Side-chain swaps in a minibinder against a ComF family protein

The target was a ComF family protein from Bacteroidales: MRTPIDMGELLSEIEVPDIGSAQLALKDIQAKREQDIFAEQKRKGWDKTVEARCDFTPRPRLTRRSGLFFLSYWQKSVYGRTLTEIKADDSMVPFFAGTMKSFISDIIGPDLSRGSWCIITTPKRRHLVKNFATRISEQIAHLLNIPFYEDVCTCRTKQRVGAIFNVQQVPDEQNIICFDDFVTTGQTLQAMLRALEPYNKNLLFFSGINNKL

The starting minibinder was: MRTLKTKLYYLFLKMASKWQMNGGDIDEDELKEEFKESFKEIFGDDDDELAEELFEIFLEMIKKE

Folding the sequences together gives this model.
Amino acid sequence: MRTPIDMGELLSEIEVPDIGSAQLALKDIQAKREQDIFAEQKRKGWDKTVEARCDFTPRPRLTRRSGLFFLSYWQKSVYGRTLTEIKADDSMVPFFAGTMKSFISDIIGPDLSRGSWCIITTPKRRHLVKNFATRISEQIAHLLNIPFYEDVCTCRTKQRVGAIFNVQQVPDEQNIICFDDFVTTGQTLQAMLRALEPYNKNLLFFSGINNKL
Amino acid sequence: MRTLKTKLYYLFLKMASKWQMNGGDIDEDELKEEFKESFKEIFGDDDDELAEELFEIFLEMIKKE
């Protein structure tokens, strides 16, 4: 390779815990990060009663949460529309789907056409009516021309924390895109991972909005 | 057109998926070899030295939580 890849530049886009001694090689990146601390201090001044918002500024980020990695396109913000307003707007479905289709295509690249891929989403909570995440996932699958499987996992109990999921069907495809519209703790995605673990699939997690700073 | 950043995101996400699906119980040498192979496929580059440097960073990321 004629132009070496700058590891420090690449790592500046990854949101992860302290990388130990590797951070010593990233001193120049840390200086740039210190200039961004100002933005983080603004976010700490949030009013506790203010509902989370998103202004849809693209800020792709790889995040580890609850022991798993997911890739989000947008971040929670103090600006923009509330998440409640976003979910209630039917026009947000095609907006999320079109944006996420492009994002997923860019990330996976040529492997998307070379491999066997499908998309699934998190279980519906209490009703069979398609929720926001399901409507988006179905449309992403249509735009990517890959199968969508509805209700792959279902919640076995009424519990919200520590939920155990049942697998209702196992996709034929080896590569599975698992999409969720908003991710907070990541516990729902972790429950999906645990449920699907015996089937040895390549499960890639994507979200629209990372709903935790 | 994929940037270096999107290639890195995909490499890390793909390798994290393999590590996660095995419950974190995968031989480090096997994970390293799969990482290096995936690096070649994704970046179109056979720079093993860079791939191993990236692997060490990836390994730190999965061990720190």

Nothing was measured; all structures and effects on binding were computed.

The first mutant combined Tyr10Asp, Phe12Tyr and Leu50Thr, and the predicted verdict was a greatly impaired binder. In the binder's first helix, Tyr10 had lain against target Ile107, Ile108 and Leu204 and hydrogen-bonded to target Asp111. Aspartate kept only Ile107 and brought a like charge near Asp111, probably a poor trade. Binder Tyr12 also lost target Ile14, while Thr50 still met target Ile5. The starting sequence remained the working design.

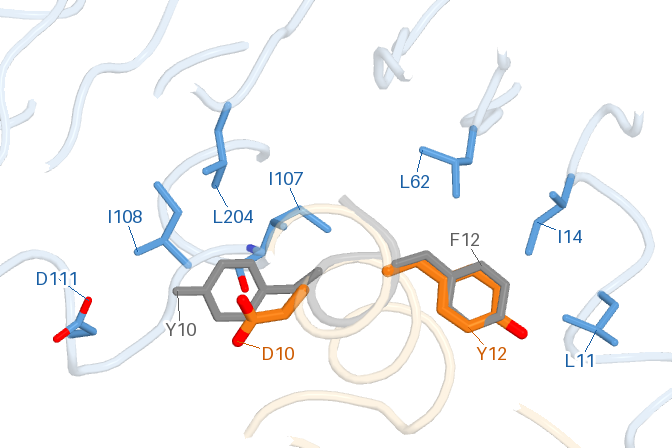
Tyr10Asp and Phe12Tyr near target Leu62, Ile107 and Asp111, with old side chains gray, new ones orange and target residues blue. Only one of the repeated predictions is pictured each time, with dashes for its possible hydrogen bonds; the description keeps to bonds found in a majority of the models.

Introducing Ser17Asn gave no real shift in predicted binding. Both small polar side chains hydrogen-bonded from the first helix to the backbone of target Leu203, which may explain the tolerance. Serine stayed.

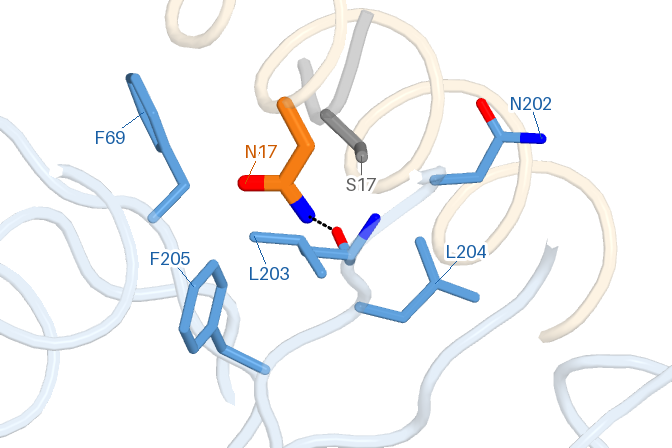
Ser17Asn beside target Leu203 and Leu204.

Asp45Ile seemed to enhance predicted affinity. The aspartate, in a binder loop, had only grazed target Met1, whereas isoleucine settled against target Ile5. Binder Lys5 and Tyr9 also gained hydrogen bonds to the target backbone, so the benefit could have come from the hydrophobic contact or from adjustments elsewhere. This became the working design.

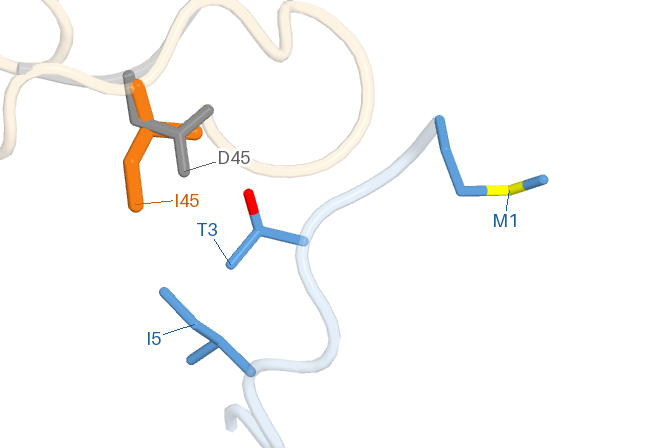
Asp45Ile with target Met1, Thr3 and Ile5.

Following Arg2Val, Tyr9Arg and Phe12Leu, the modelled complex was less stable. Near the binder's N-terminus, valine gave up Arg2's hydrogen bond to the target Ile107 backbone and its contacts with target Gly109 and Pro110. Binder Arg9 formed a salt bridge with target Glu13 but lost the tyrosine's backbone hydrogen bonds and some hydrophobic packing. Either loss could have mattered; binder Leu12 still reached target Leu62.

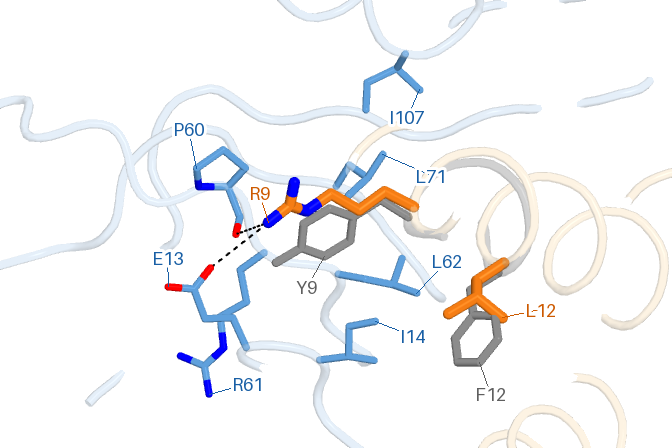
Tyr9Arg and Phe12Leu among target Glu13, Ile14, Pro60 and Leu62.

For Glu49Ser, Met61Thr and Glu65Tyr, the computed verdict was an impaired binder. Met61, in the binder's third helix, had spanned target Val16, Pro17, Ile19, Leu62 and Phe69; the short threonine reached only Phe69. Binder Tyr65 replaced a salt bridge to target Arg64 with packing. Those seemed likelier causes than position 49, which had no lasting contact either way.

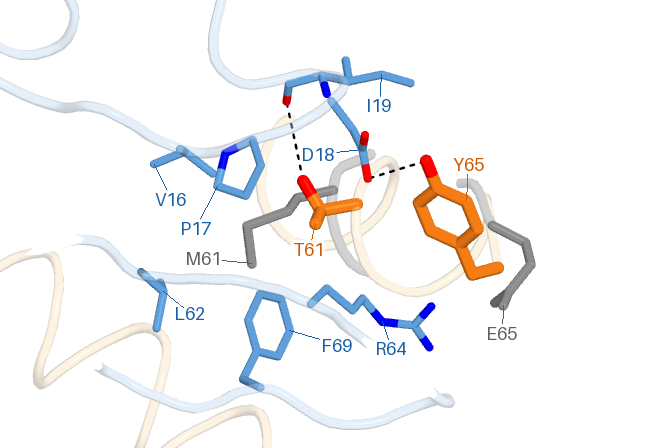
Met61Thr and Glu65Tyr near target Val16, Arg64 and Phe69.

Introducing Leu13Gly, Asp47Ala and Glu49Met brought a decline in predicted binding. Binder Leu13 had rested on Leu71, Leu204 and Phe206 of the target's strands. Glycine removed that packing and may have loosened the first helix, and the binder shifted position. The other two sites had little contact to lose.

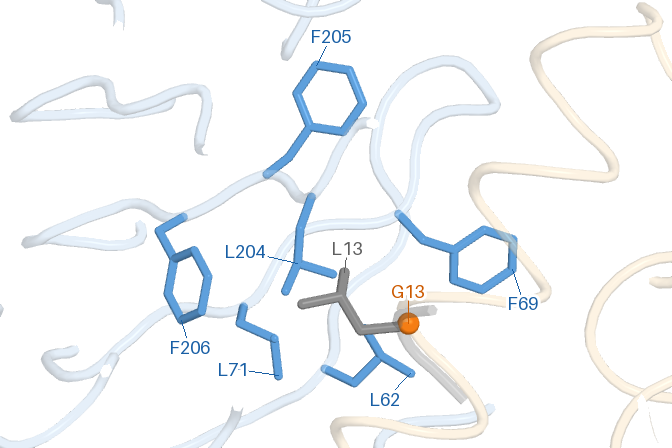
Leu13Gly facing target Leu71, Leu204 and Phe206.

Tyr10Trp, Phe12Val and Lys14Phe together appeared to diminish computed affinity. The tryptophan retained a hydrogen bond to target Asp111 and added target Trp117 and Leu204. Binder Val12 met target Leu62 and Phe69, while position 14 stayed marginal. These local contacts offered no clear explanation.

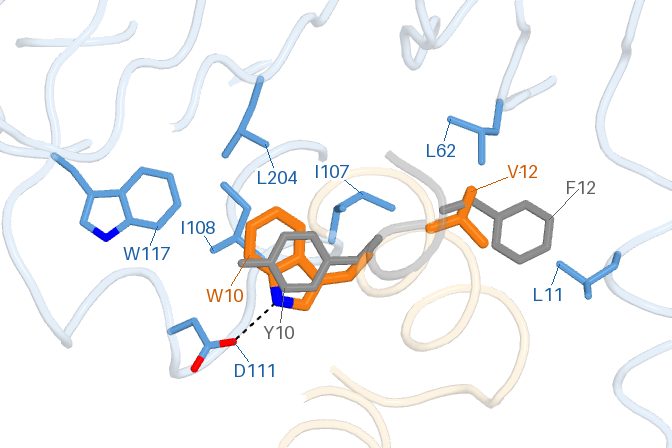
Tyr10Trp and Phe12Val with target Leu62, Asp111 and Trp117.

After Leu4Gln, Leu13Tyr and Phe43His, the complex was predicted to be far less stable. Binder Tyr13 hydrogen-bonded to the backbones of target Phe69 and Phe205 but lost Phe206; perhaps a bulky, polar-tipped ring suited this greasy site poorly. In the binder's second helix, His43 let go of target Leu10, which binder Gln4 now touched. No swap could be blamed alone.

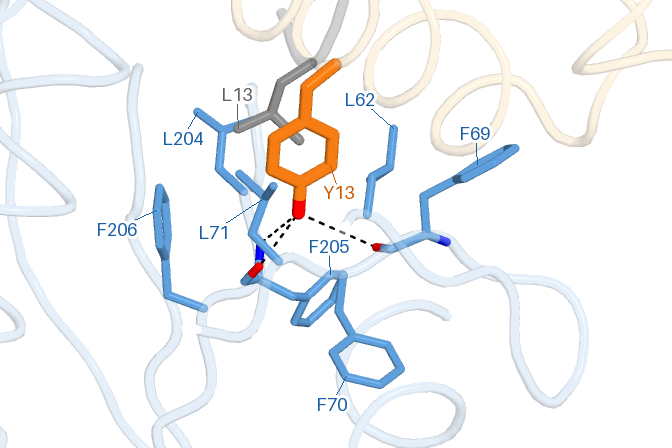
Leu13Tyr among target Phe69, Leu71, Phe205 and Phe206.

The Leu4Glu mutant was judged an equivalent binder in the prediction. Leucine, early in the first helix, had only brushed target Leu10, and glutamate was similarly peripheral, so there was presumably little to lose. It was not kept.

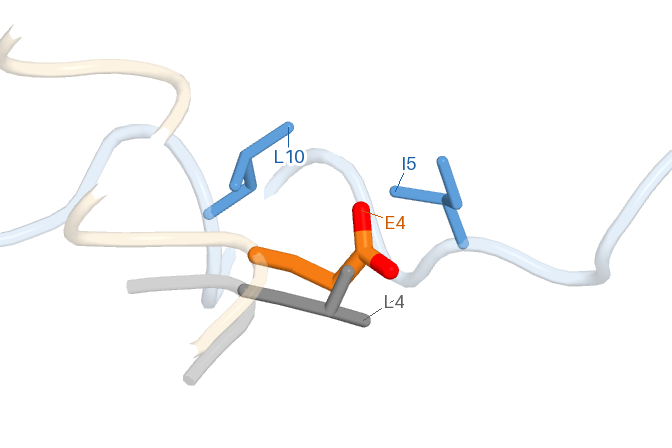
Leu4Glu near target Ile5 and Leu10.

Putting in Lys5Asn, Phe12Trp and Lys18Ser produced a steep decline in predicted binding. Binder Lys5 had lain along target Glu13 and Ile14, bonding to the Glu13 backbone, whereas asparagine found no stable partner. Binder Trp12 kept target Leu62, and Ser18 lost only a glancing contact. The whole binder moved, possibly to accommodate the larger ring.

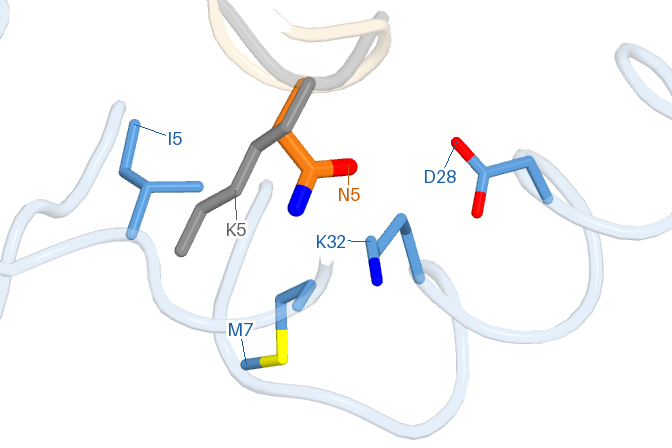
Lys5Asn, with the old binder overlaid on the new pose and target Ile5, Met7, Asp28 and Lys32 drawn.

Lys5Leu, Gln20Met and Glu60Asp seemed to leave modelled affinity intact, although the binder moved again. Its Leu5 found target Leu11, so lysine was evidently replaceable. Binder Met20 traded a hydrogen bond to the target Phe69 backbone for packing against target Phe69 and Phe205, perhaps an even exchange, and binder Asp60 sat free. None was carried forward.

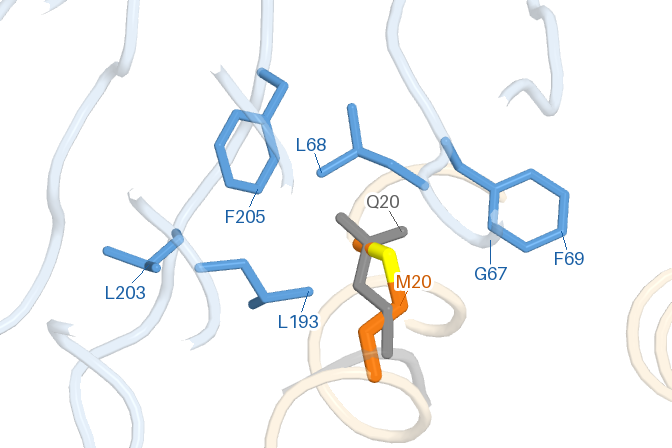
Gln20Met among target Leu68, Phe69, Leu193 and Phe205.

Following Ala16Ile, Phe43Met and Ile45Lys, the computed complex was about equally stable. Binder Ile16 touched target Phe69 as alanine had, Met43 lost target Leu10, and Lys45 scarcely reached target Ile5. The contacts did not explain why these losses were tolerated, but packing from position 45 was apparently not essential. The working design kept Ile45.

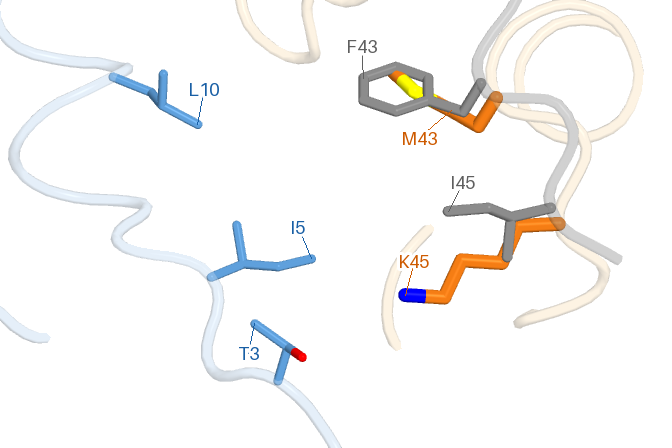
Ile45Lys and Phe43Met near target Thr3, Ile5 and Leu10.

For Tyr10Trp alone, the predicted verdict was an impaired binder. The indole again added target Trp117 and Leu204 while bonding to Asp111. Elsewhere, however, binder Tyr9 lost its hydrogen bond to target Glu15, Leu13 lost target Leu71, and Met21 lost target Leu193. The bigger ring may have gained its contacts at the expense of the rest of the helix.

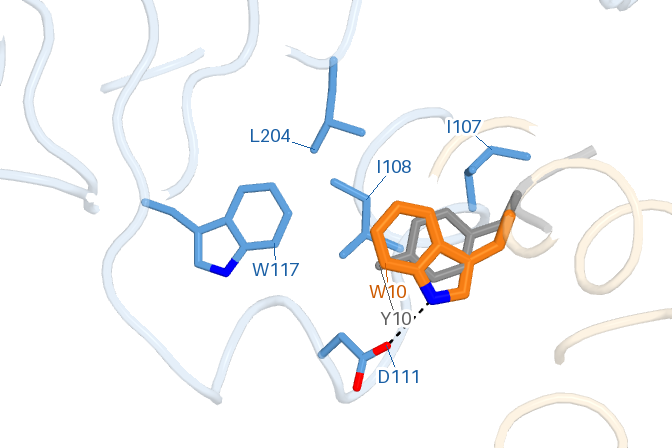
Tyr10Trp beside target Asp111, Trp117 and Leu204.

Introducing Glu56Gln gave essentially no shift in expected binding. Neither side chain engaged the target from this third-helix position, so the charge probably mattered little. Glutamate stayed.

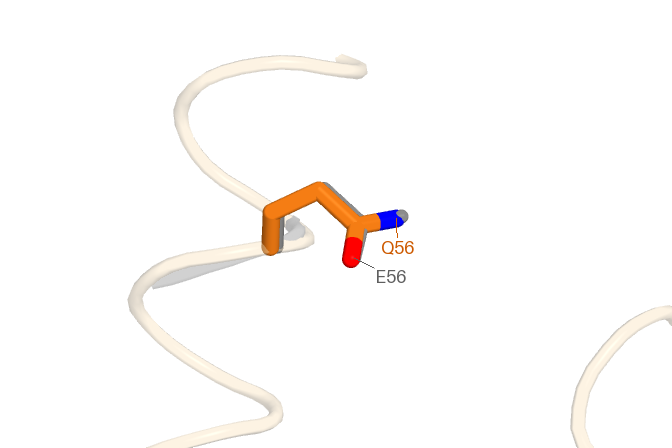
Glu56Gln, with no target residue near enough to draw.

Arg2Asn, Tyr10Trp and Ile45His seemed to diminish predicted affinity. Binder Asn2 lost the arginine's hold on target Ile107, Gly109 and Pro110, and binder His45 left target Ile5. The tryptophan made the same contacts as before; since it had been unfavorable alone, the cost of the other two swaps remained uncertain.

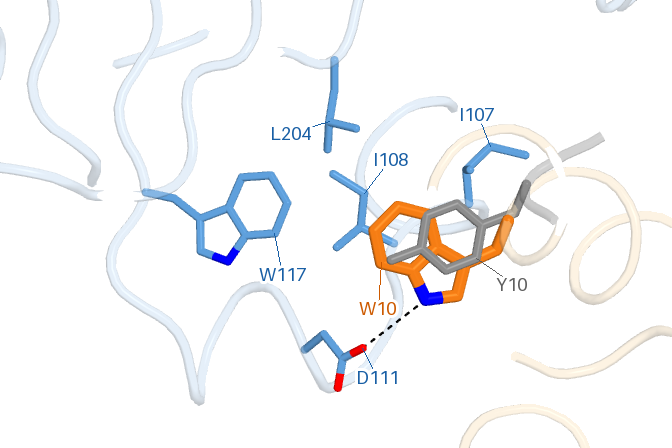
Tyr10Trp with target Ile107, Ile108, Asp111 and Trp117.

Following Tyr9Leu, Glu60Asp and Lys64Ala, the modelled complex was more stable. Binder Leu9 gave up the tyrosine's backbone hydrogen bonds but kept target Leu71 and Ile107 and met Glu13. Binder Ala64 rested on target Pro17 instead of bonding to Arg64, while binder Asp60 only skimmed that proline. Farther away, binder Asp47 gained hydrogen bonds to target Thr3, and binder Glu53 a salt bridge to target Arg2. A smaller residue at position 9 may have let the binder settle differently, though no swap was isolated. All three entered the working design.

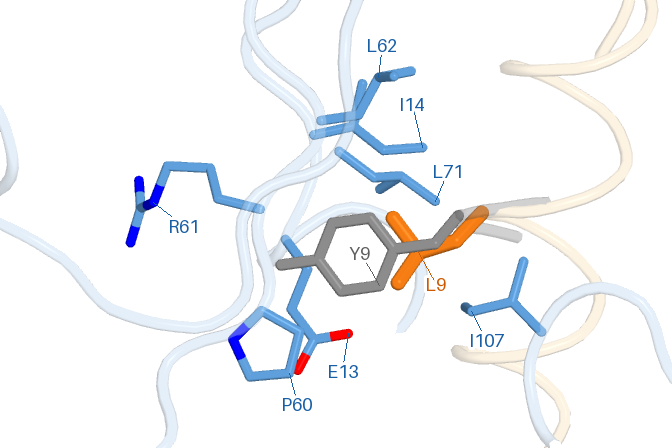
Tyr9Leu among target Glu13, Pro60, Leu71 and Ile107.

The best design overall carried Tyr9Leu, Asp45Ile, Glu60Asp and Lys64Ala. It was predicted to bind far better than the start, with a confidently modelled interface.

Its sequence was: MRTLKTKLLYLFLKMASKWQMNGGDIDEDELKEEFKESFKEIFGIDDDELAEELFEIFLDMIKAE

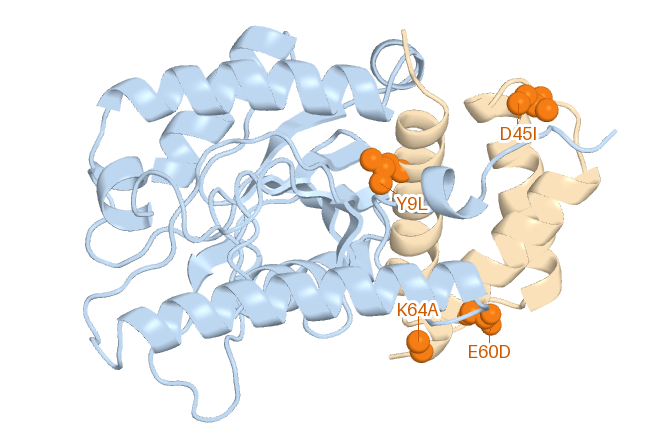
The final complex, with the target pale blue, the binder pale orange and side chains that differ from the start as orange spheres.

The predictions favored a first helix laying hydrophobic side chains of the right size across target Leu62, Leu71, Ile107, Leu204 and Phe206. On the binder, that meant leucine at 9 and 13, phenylalanine at 12, and tyrosine at 10, where it could both pack and bond to target Asp111. Around this core, binder Arg2, Ser17 and Gln20 hydrogen-bonded to the target backbone, though asparagine was tolerated at 17 and, alongside other swaps, methionine at 20. From the third helix, the long, flexible Met61 reached target Pro17, Leu62 and Phe69. Near the target's N-terminus, isoleucine was preferred to aspartate at binder position 45, and the acidic residues at 47 and 53 found polar partners.

The clearest thing to avoid was tryptophan at binder position 10, despite its extra contacts. The predictions also disfavored mutants with aspartate at 10, glycine or tyrosine at 13, arginine at 9, threonine at 61, asparagine at 5, or replacements for Arg2 or Phe12, although each of these came with other swaps. Changing the charge at peripheral positions 4 and 56 made little predicted difference.